Mutations in a minibinder against a DUF2378 family protein

The target is a DUF2378 family protein from Myxococcaceae.

Target sequence: MVRAVMFEALFLHGVRATEALEEAMRAEGVDLRALKPEYPWVTYNRCVDLTWKHLFPDLSAEQGRRELGRAFVRGFTRTLLGGAVVAGQPVLGPARYLKRFPDHLRLDSSRLRVTPIQVGERAFRMEFRNEIPVTPDFMVGVLEEGLRLTRTEANFTVERHSPMSFDLHIAW

Starting binder sequence: SFTPEEQIRDARVDLSFLKDYISVLKDIYNEMKEAGLEKEAEFARKVIKKVKAVYAETAKGLEEVIRANS

Folding the sequences together gives this model.
């Protein structure tokens, strides 16, 4: 299940939804004006795909999902909860942001699990061991934009183990 | 959702999420205090207060729906 804050952050604050996009999301069972507390993960993924196809039609699926991961973070910082979570990040720096990332997932979704492992002074491995299938592209976008809040431009390499498990190798 | 059963279920889900938010925000508050980030810690404290108020209002609303349909 995906919590309402993930819809609010991305679709209300992260992107500028058009009337056509809002109608398409209602057809998927999501009314942005009256969000339920939670939705199936498949519903969130369908809305993500509708959104990048509508707003960024020239991007590939991978690029579109990554862009929406970045947009999610920008929108999350505009929520009451997100504003408090990110307030100290520029001072605390990128390592502290990555170590805290499991708390962000706990607030947003009940089915994603991540373990941050510092492997060097400027390098992490983020081990995702999820209860549902996910592609890493959205998560790369989320972490990329989150690290930019710490003024850090990082390089990402994806290592997939299964539909539910992948590692993100992050260096800056 | 219109039915009393749906209202009760949704309110209980909301209360569970609000409790998680408070827990994580308290951890963030403590970390910012320990780092000497007093302005950021104070902001987190104010958000905790607001989330606790929303929790109390949601819990009151749940009790009213239960009572009205018992």
């Amino acid at each position: 299940m995906v919590r309402a804050v993930m819809f609010e952050a991305l679709f209300l604050h992260g992107v500028r939804a058009t009337e056509a996009l809002e109608e398409a999301m209602r057809a998927e069972g999501v009314d942005l004006r009256a969000l339920k507390p939670e939705y199936p993960w498949v519903t969130y993924n369908r809305c993500v795909d509708l959104t990048w196809k509508h707003l960024f039609p020239d991007l590939s699926a991978e690029q579109g999902r990554r862009e929406l991961g970045r947009a999610f973070v920008r929108g999350f910082t505009r929520t009451l909860l997100g504003g408090a979570v990110v307030a100290g990040q520029p001072v605390l720096g990128p390592a502290r942001y990555l170590k805290r990332f499991p708390d962000h997932l706990r607030l947003d979704s009940s089915r994603l699990r991540v373990t941050p492992i510092q492997v060097g002074e400027r390098a992490f491995r983020m081990e995702f061991r999820n209860e549902i299938p996910v592609t890493p592209d959205f998560m790369v976008g989320v972490l990329e934009e989150g690290l930019r809040l710490t003024r850090t431009e990082a390089n990402f390499t994806v290592e997939r183990h299964s539909p539910m498990s992948f590692d993100l190798h992050i260096a800056w | 959702s219109f039915t009393p059963e749906e209202q009760i279920r949704d309110a209980r889900v909301d209360l569970s999420f609000l409790k998680d938010y408070i827990s994580v925000l308290k951890d963030i508050y403590n970390e910012m205090k320990e780092a000497g980030l007093e302005k950021e810690a104070e902001f987190a404290r104010k958000v905790i207060k607001k989330v606790k108020a929303v929790y109390a209002e949601t819990a009151k609303g749940l009790e009213e729906v239960i009572r009205a349909n018992s």

All structures and binding outcomes described here are computed predictions rather than measurements.

1. The Asp27Phe/Ala56Glu/Val65Phe variant seems, by prediction, to bind the target less strongly than the starting binder, which remains the working design. None of the original residues makes a steady contact with the target, and the variant cannot be placed reliably, so contacts do not explain the loss.

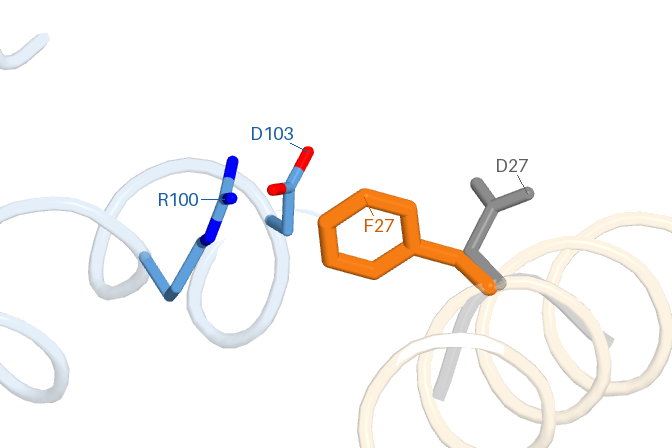
Asp27Phe with target Arg100 and Asp103, showing the old side chain in gray, the new one in orange and target residues in blue. In every panel, a dashed line is a polar contact in that particular model; the text goes by what most predictions agree on, which may be fewer bonds.

2. Consider Val47Glu: it is predicted to hurt binding and is dropped. Val47, on the binder's second helix, rests against target Leu80 and Ala84, whereas the variant has no dependable bound structure. The likely difficulty is that a carboxylate must shed water to lie against these nonpolar side chains, which offer no hydrogen bonds in return.

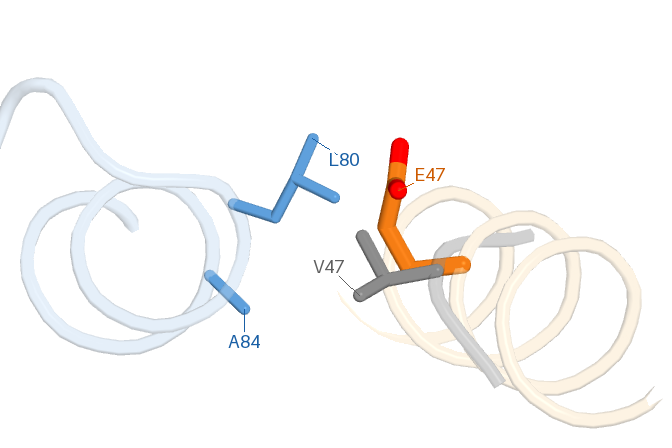
Val47Glu beside target Leu80 and Ala84.

3. Ile28Leu is expected to leave the binder about as able to bind as before, and the working design keeps isoleucine. Both isomers pack against target Val85 from the binder's first helix. Moving the branch point preserves size and hydrophobicity, and this contact appears indifferent to it.

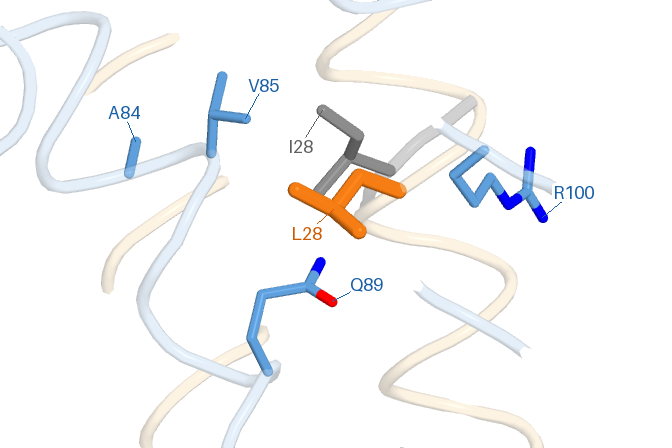
Ile28Leu among target Ala84, Val85, Gln89 and Arg100.

4. The Phe43Lys form is modelled to grip the target about as tightly, and is not adopted. The binder's phenylalanine covers target Gly83 and Ala84, while lysine only grazes these and Ala87. The ring's packing therefore seems to contribute little in this design.

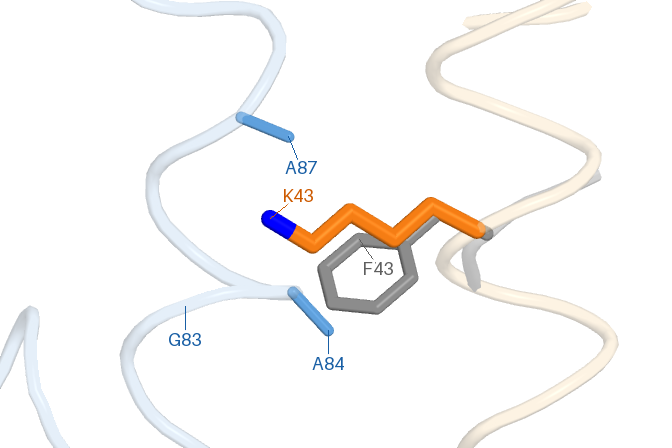
Phe43Lys opposite target Gly83, Ala84 and Ala87.

5. The Glu40Phe variant appears in the prediction to bind about as strongly as the working design, which stays unchanged. Binder Glu40 lies against target Ala87, and phenylalanine extends the contact to Gly88. Covering more surface here brings no evident benefit.

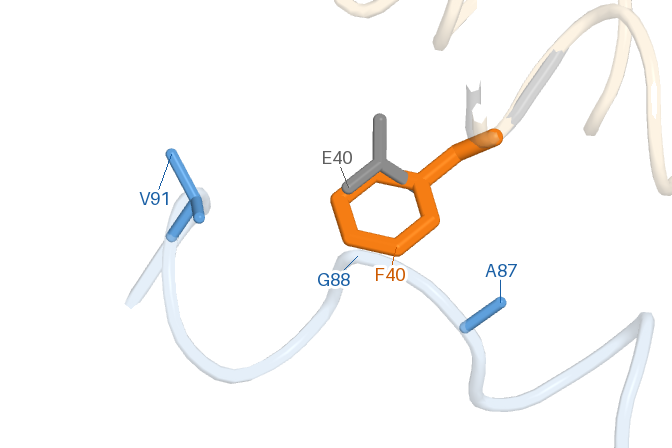
Glu40Phe near target Ala87, Gly88 and Val91.

6. Take Leu25Lys: it weakens predicted binding and is set aside. Leu25, on the binder's first helix, only brushes target Leu81 and Ala84, yet lysine leaves the binder without a convincing placement. A charge is probably costly in these nonpolar surroundings, even where the original contact is light.

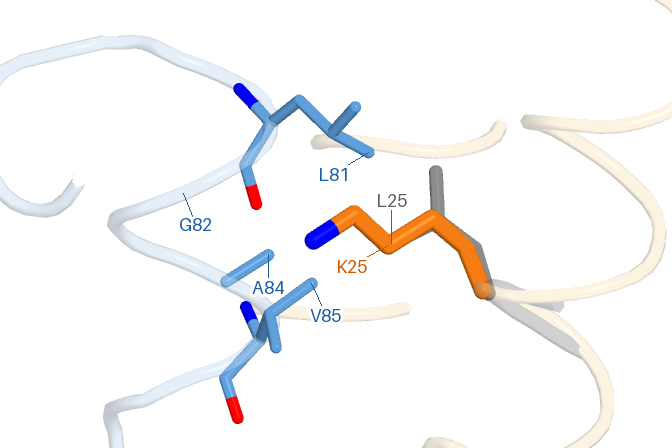
Leu25Lys, overlaid on the earlier design's pose, with target Leu81, Gly82, Ala84 and Val85.

7. Asp14Arg/Glu31Ala/Leu37Phe is expected to leave the binder less able to bind, and is discarded. In the working design, Asp14 skims target Pro37, Glu31 forms salt bridges with target Arg96 and Arg100, and the loop residue Leu37 packs against target Val91. The variant yields no trustworthy complex. Removing the salt bridges is a plausible cause, but the other mutations may share responsibility.

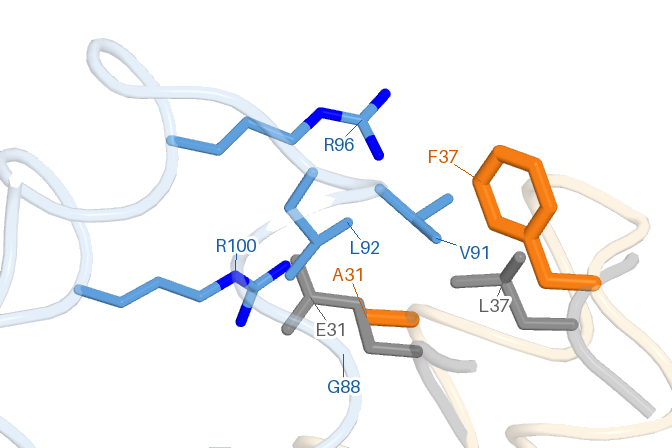
Glu31Ala/Leu37Phe with target Gly88, Val91, Leu92, Arg96 and Arg100.

8. The Asp10Trp/Ile28Asn form is predicted to grip more tightly and becomes the working design. Binder Asp10 meets only target Pro37, whereas tryptophan spreads across Lys36, Pro37 and Glu38. At binder position 28, packing against target Val85 gives way to hydrogen bonds with that residue's backbone and with target Arg100. An amide can satisfy polar groups that isoleucine can only cover. Elsewhere, binder Ser16 gains a hydrogen bond to target Arg3, and some packing shifts from the binder's second helix to its first. This trial cannot divide the credit between the mutations.

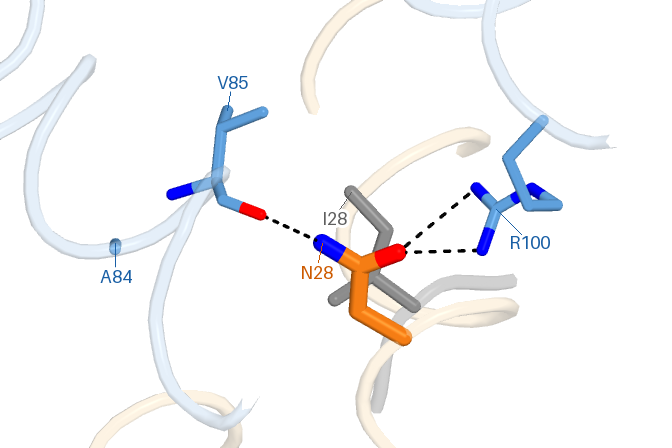
Ile28Asn beside target Ala84, Val85 and Arg100.

9. The Trp10Asn/Leu18Tyr/Ala44Val variant seems, as modelled, to bind more strongly, and all three mutations are carried forward. Binder Asn10 retains only target Pro37, so tryptophan's broad contact is dispensable in this combination. Neither residue at binder position 18 touches the target steadily. Val44 reaches target Ala84, which the shorter alanine does not, and binder Phe43 and Val47 recover contacts with target Gly83 and Leu80, respectively. Closer packing of the second helix may explain the gain, although no mutation is tested alone.

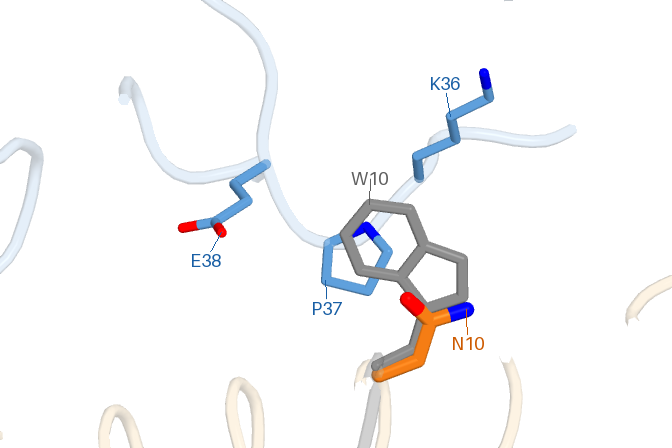
Trp10Asn against target Lys36, Pro37 and Glu38.

10. Consider Asp14Tyr: it helps predicted binding and joins the working design. The binder's aspartate hardly reaches target Pro37, while tyrosine packs against it. Aromatic faces pair well with proline rings, which is a likely source of the improvement. Binder Phe17 also shifts from target Val5 and Leu81 toward Pro37 and Glu38, and binder Leu25 gains contact with Leu81.

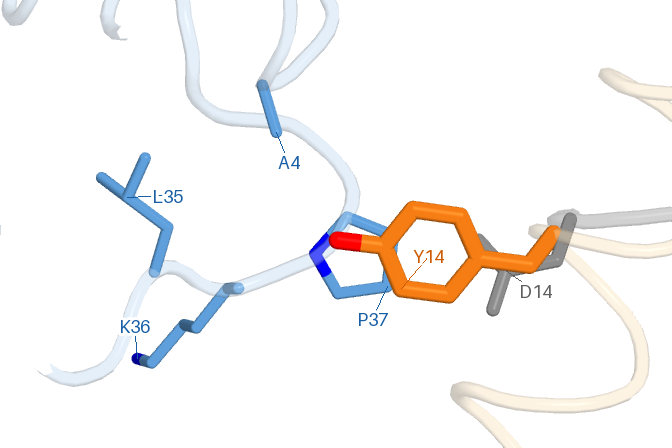
Asp14Tyr with target Ala4, Leu35, Lys36 and Pro37.

11. Asn10Met/Phe17Leu/Ala35Leu is expected to leave the binder far less able to bind, and is not kept. Binder Met10 preserves the contact with target Pro37, and Leu35, like the alanine it replaces, merely grazes the target. The clearest change is at binder position 17, where leucine keeps target Arg3 but loses Pro37 and Glu38. Loss of the broad aromatic face is thus the leading suspect, though its effect is not isolated.

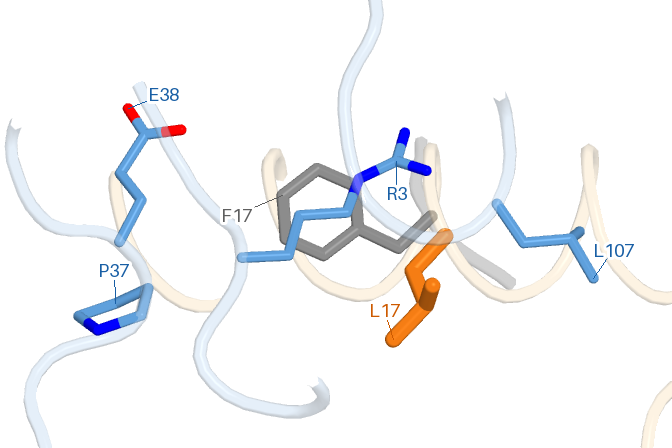
Phe17Leu among target Arg3, Pro37, Glu38 and Leu107.

12. The Phe17Tyr/Leu25Val/Glu31Arg form is computed to grip far less tightly, so the working design stands. Binder Tyr17 keeps target Arg3 but trades Pro37 and Glu38 for Leu81, which the binder's shortened Val25 no longer reaches. Arginine at binder position 31 abolishes the salt bridges with target Arg96 and Arg100 and puts a positive charge close to the latter. Binder Asp27 now pairs with Arg100, evidently without making up the loss. Charge reversal is a persuasive explanation, but the altered packing may also matter.

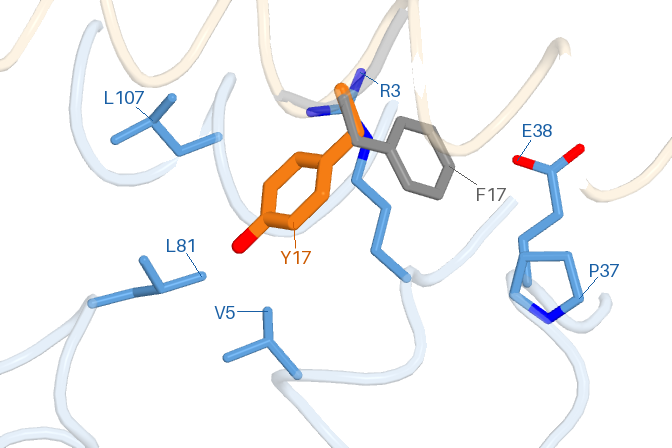
Phe17Tyr with target Arg3, Val5, Pro37, Glu38, Leu81 and Leu107.

13. The Asn28Ala variant appears, by prediction, to bind less strongly, and asparagine is retained. Alanine cannot make the side-chain hydrogen bonds to the target's Val85 backbone and Arg100, and only brushes the arginine. Binder Leu25 also loses its packing against Val85. This single mutation suggests that the amide introduced in trial 8 contributes on its own account.

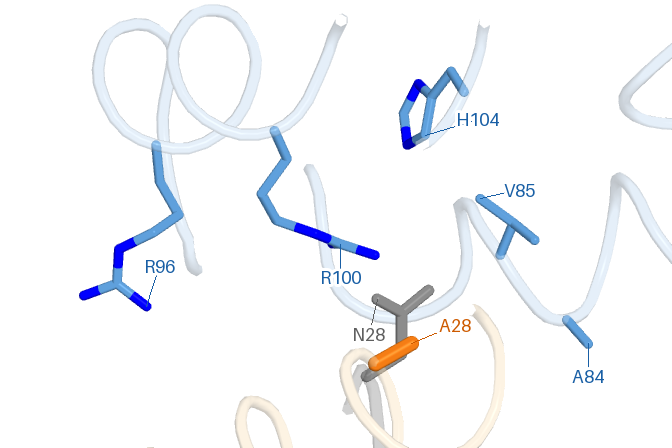
Asn28Ala near target Ala84, Val85, Arg96, Arg100 and His104.

14. Take Phe43Ile/Val44Asn: it hurts modelled binding and is dropped. Binder Ile43 keeps target Ala84 but loses Gly83. Asn44 still packs against Ala84 and adds a hydrogen bond to its backbone, which may not repay the cost of burying a polar group. The tolerance for lysine at binder position 43 in trial 4 points toward Val44Asn as the cause, but that evidence comes from an earlier design and a different side chain.

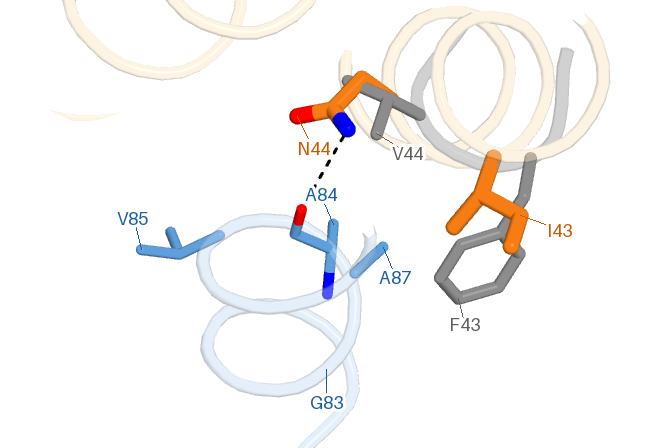
Phe43Ile/Val44Asn facing target Gly83, Ala84, Val85 and Ala87.

15. Asn28Lys is expected to leave the binder far less able to bind, and is rejected. Binder Asn28 hydrogen-bonds to the target's Val85 backbone and Arg100, while the lysine variant has no credible bound arrangement. Lysine is longer, cannot accept a hydrogen bond when charged, and would bring positive charge toward target Arg96 and Arg100. Crowding and repulsion could explain why it costs more than alanine does.

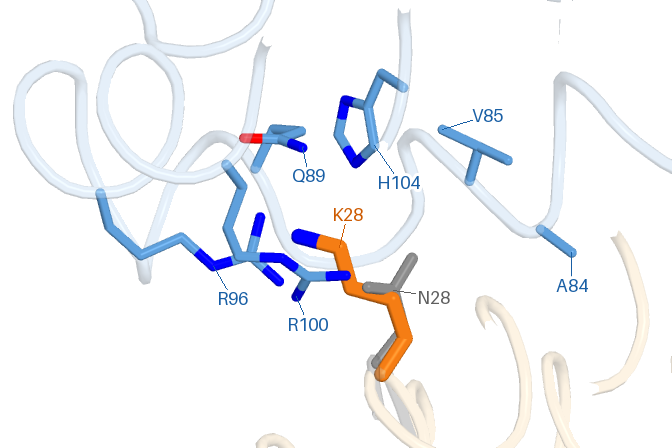
Asn28Lys, overlaid on the earlier design's pose, with target Ala84, Val85, Gln89, Arg96, Arg100 and His104.

16. The Tyr21Ala form is predicted to grip more tightly and becomes the working design. Binder Tyr21 lies against target Leu81 and Leu107, and alanine keeps only Leu81. Meanwhile, binder Phe17 moves from target Pro37 and Glu38 back to Val5 and Leu81, and binder Ser16 gains a hydrogen bond to target Arg3. Removing the bulky ring probably lets its neighbours settle more favorably, outweighing the contact it gives up.

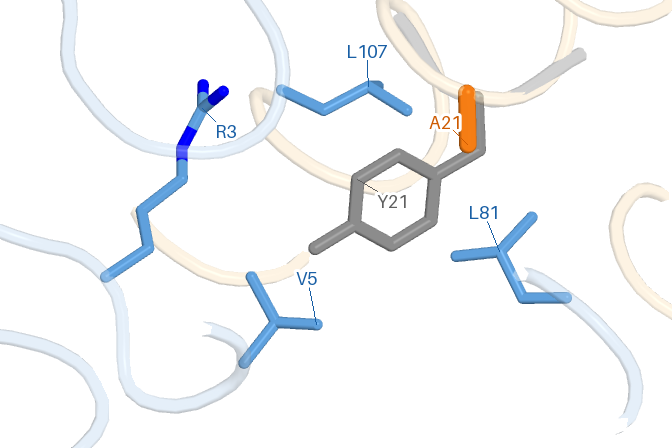
Tyr21Ala among target Arg3, Val5, Leu81 and Leu107.

The best design overall comes from trial 16 and is predicted to bind far better than the starting binder, with a confidently modelled interface. It carries Asp10Asn/Asp14Tyr/Leu18Tyr/Tyr21Ala/Ile28Asn/Ala44Val.

Final binder sequence: SFTPEEQIRNARVYLSFYKDAISVLKDNYNEMKEAGLEKEAEFVRKVIKKVKAVYAETAKGLEEVIRANS

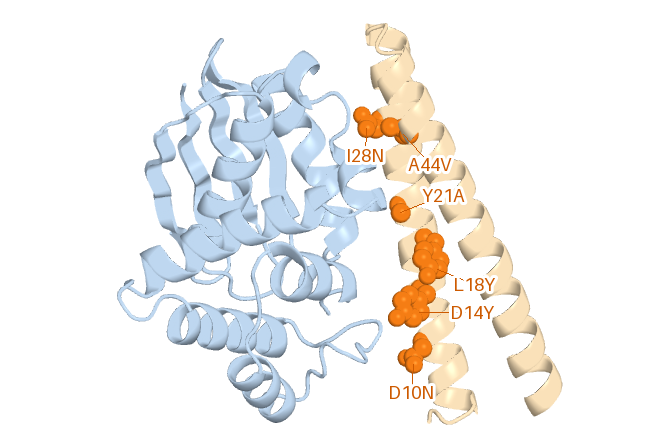
The whole final complex, with the target in pale blue, the binder in pale orange and side chains that differ from the start as orange spheres.

The predictions favor a binder whose first helix carries most of the interface. Single mutations give the firmest guidance: tyrosine at binder position 14 against target Pro37, a small residue at 21 beside target Leu81, and asparagine at 28, which in the final complex hydrogen-bonds to the backbone of target Ala84 and Val85. Combined mutations suggest, less securely, keeping phenylalanine at 17 against target Arg3, Val5 and Leu81, and glutamate at 31 opposite target Arg96 and Arg100. Binder Asp20 pairs with target Arg3, and binder Val13 and Val24 add packing, although none of these is varied.

Along the target helix from Leu80 to Val85, the predictions favor nonpolar partners: binder Leu25, Val47 and probably Val44. Binder positions 40 and 43 each tolerate a very different side chain in the starting design. The features to avoid are lysine at binder position 25 or 28, glutamate at 47, tyrosine's bulk at 21 and, probably, a positive charge at 31 facing the target's arginines.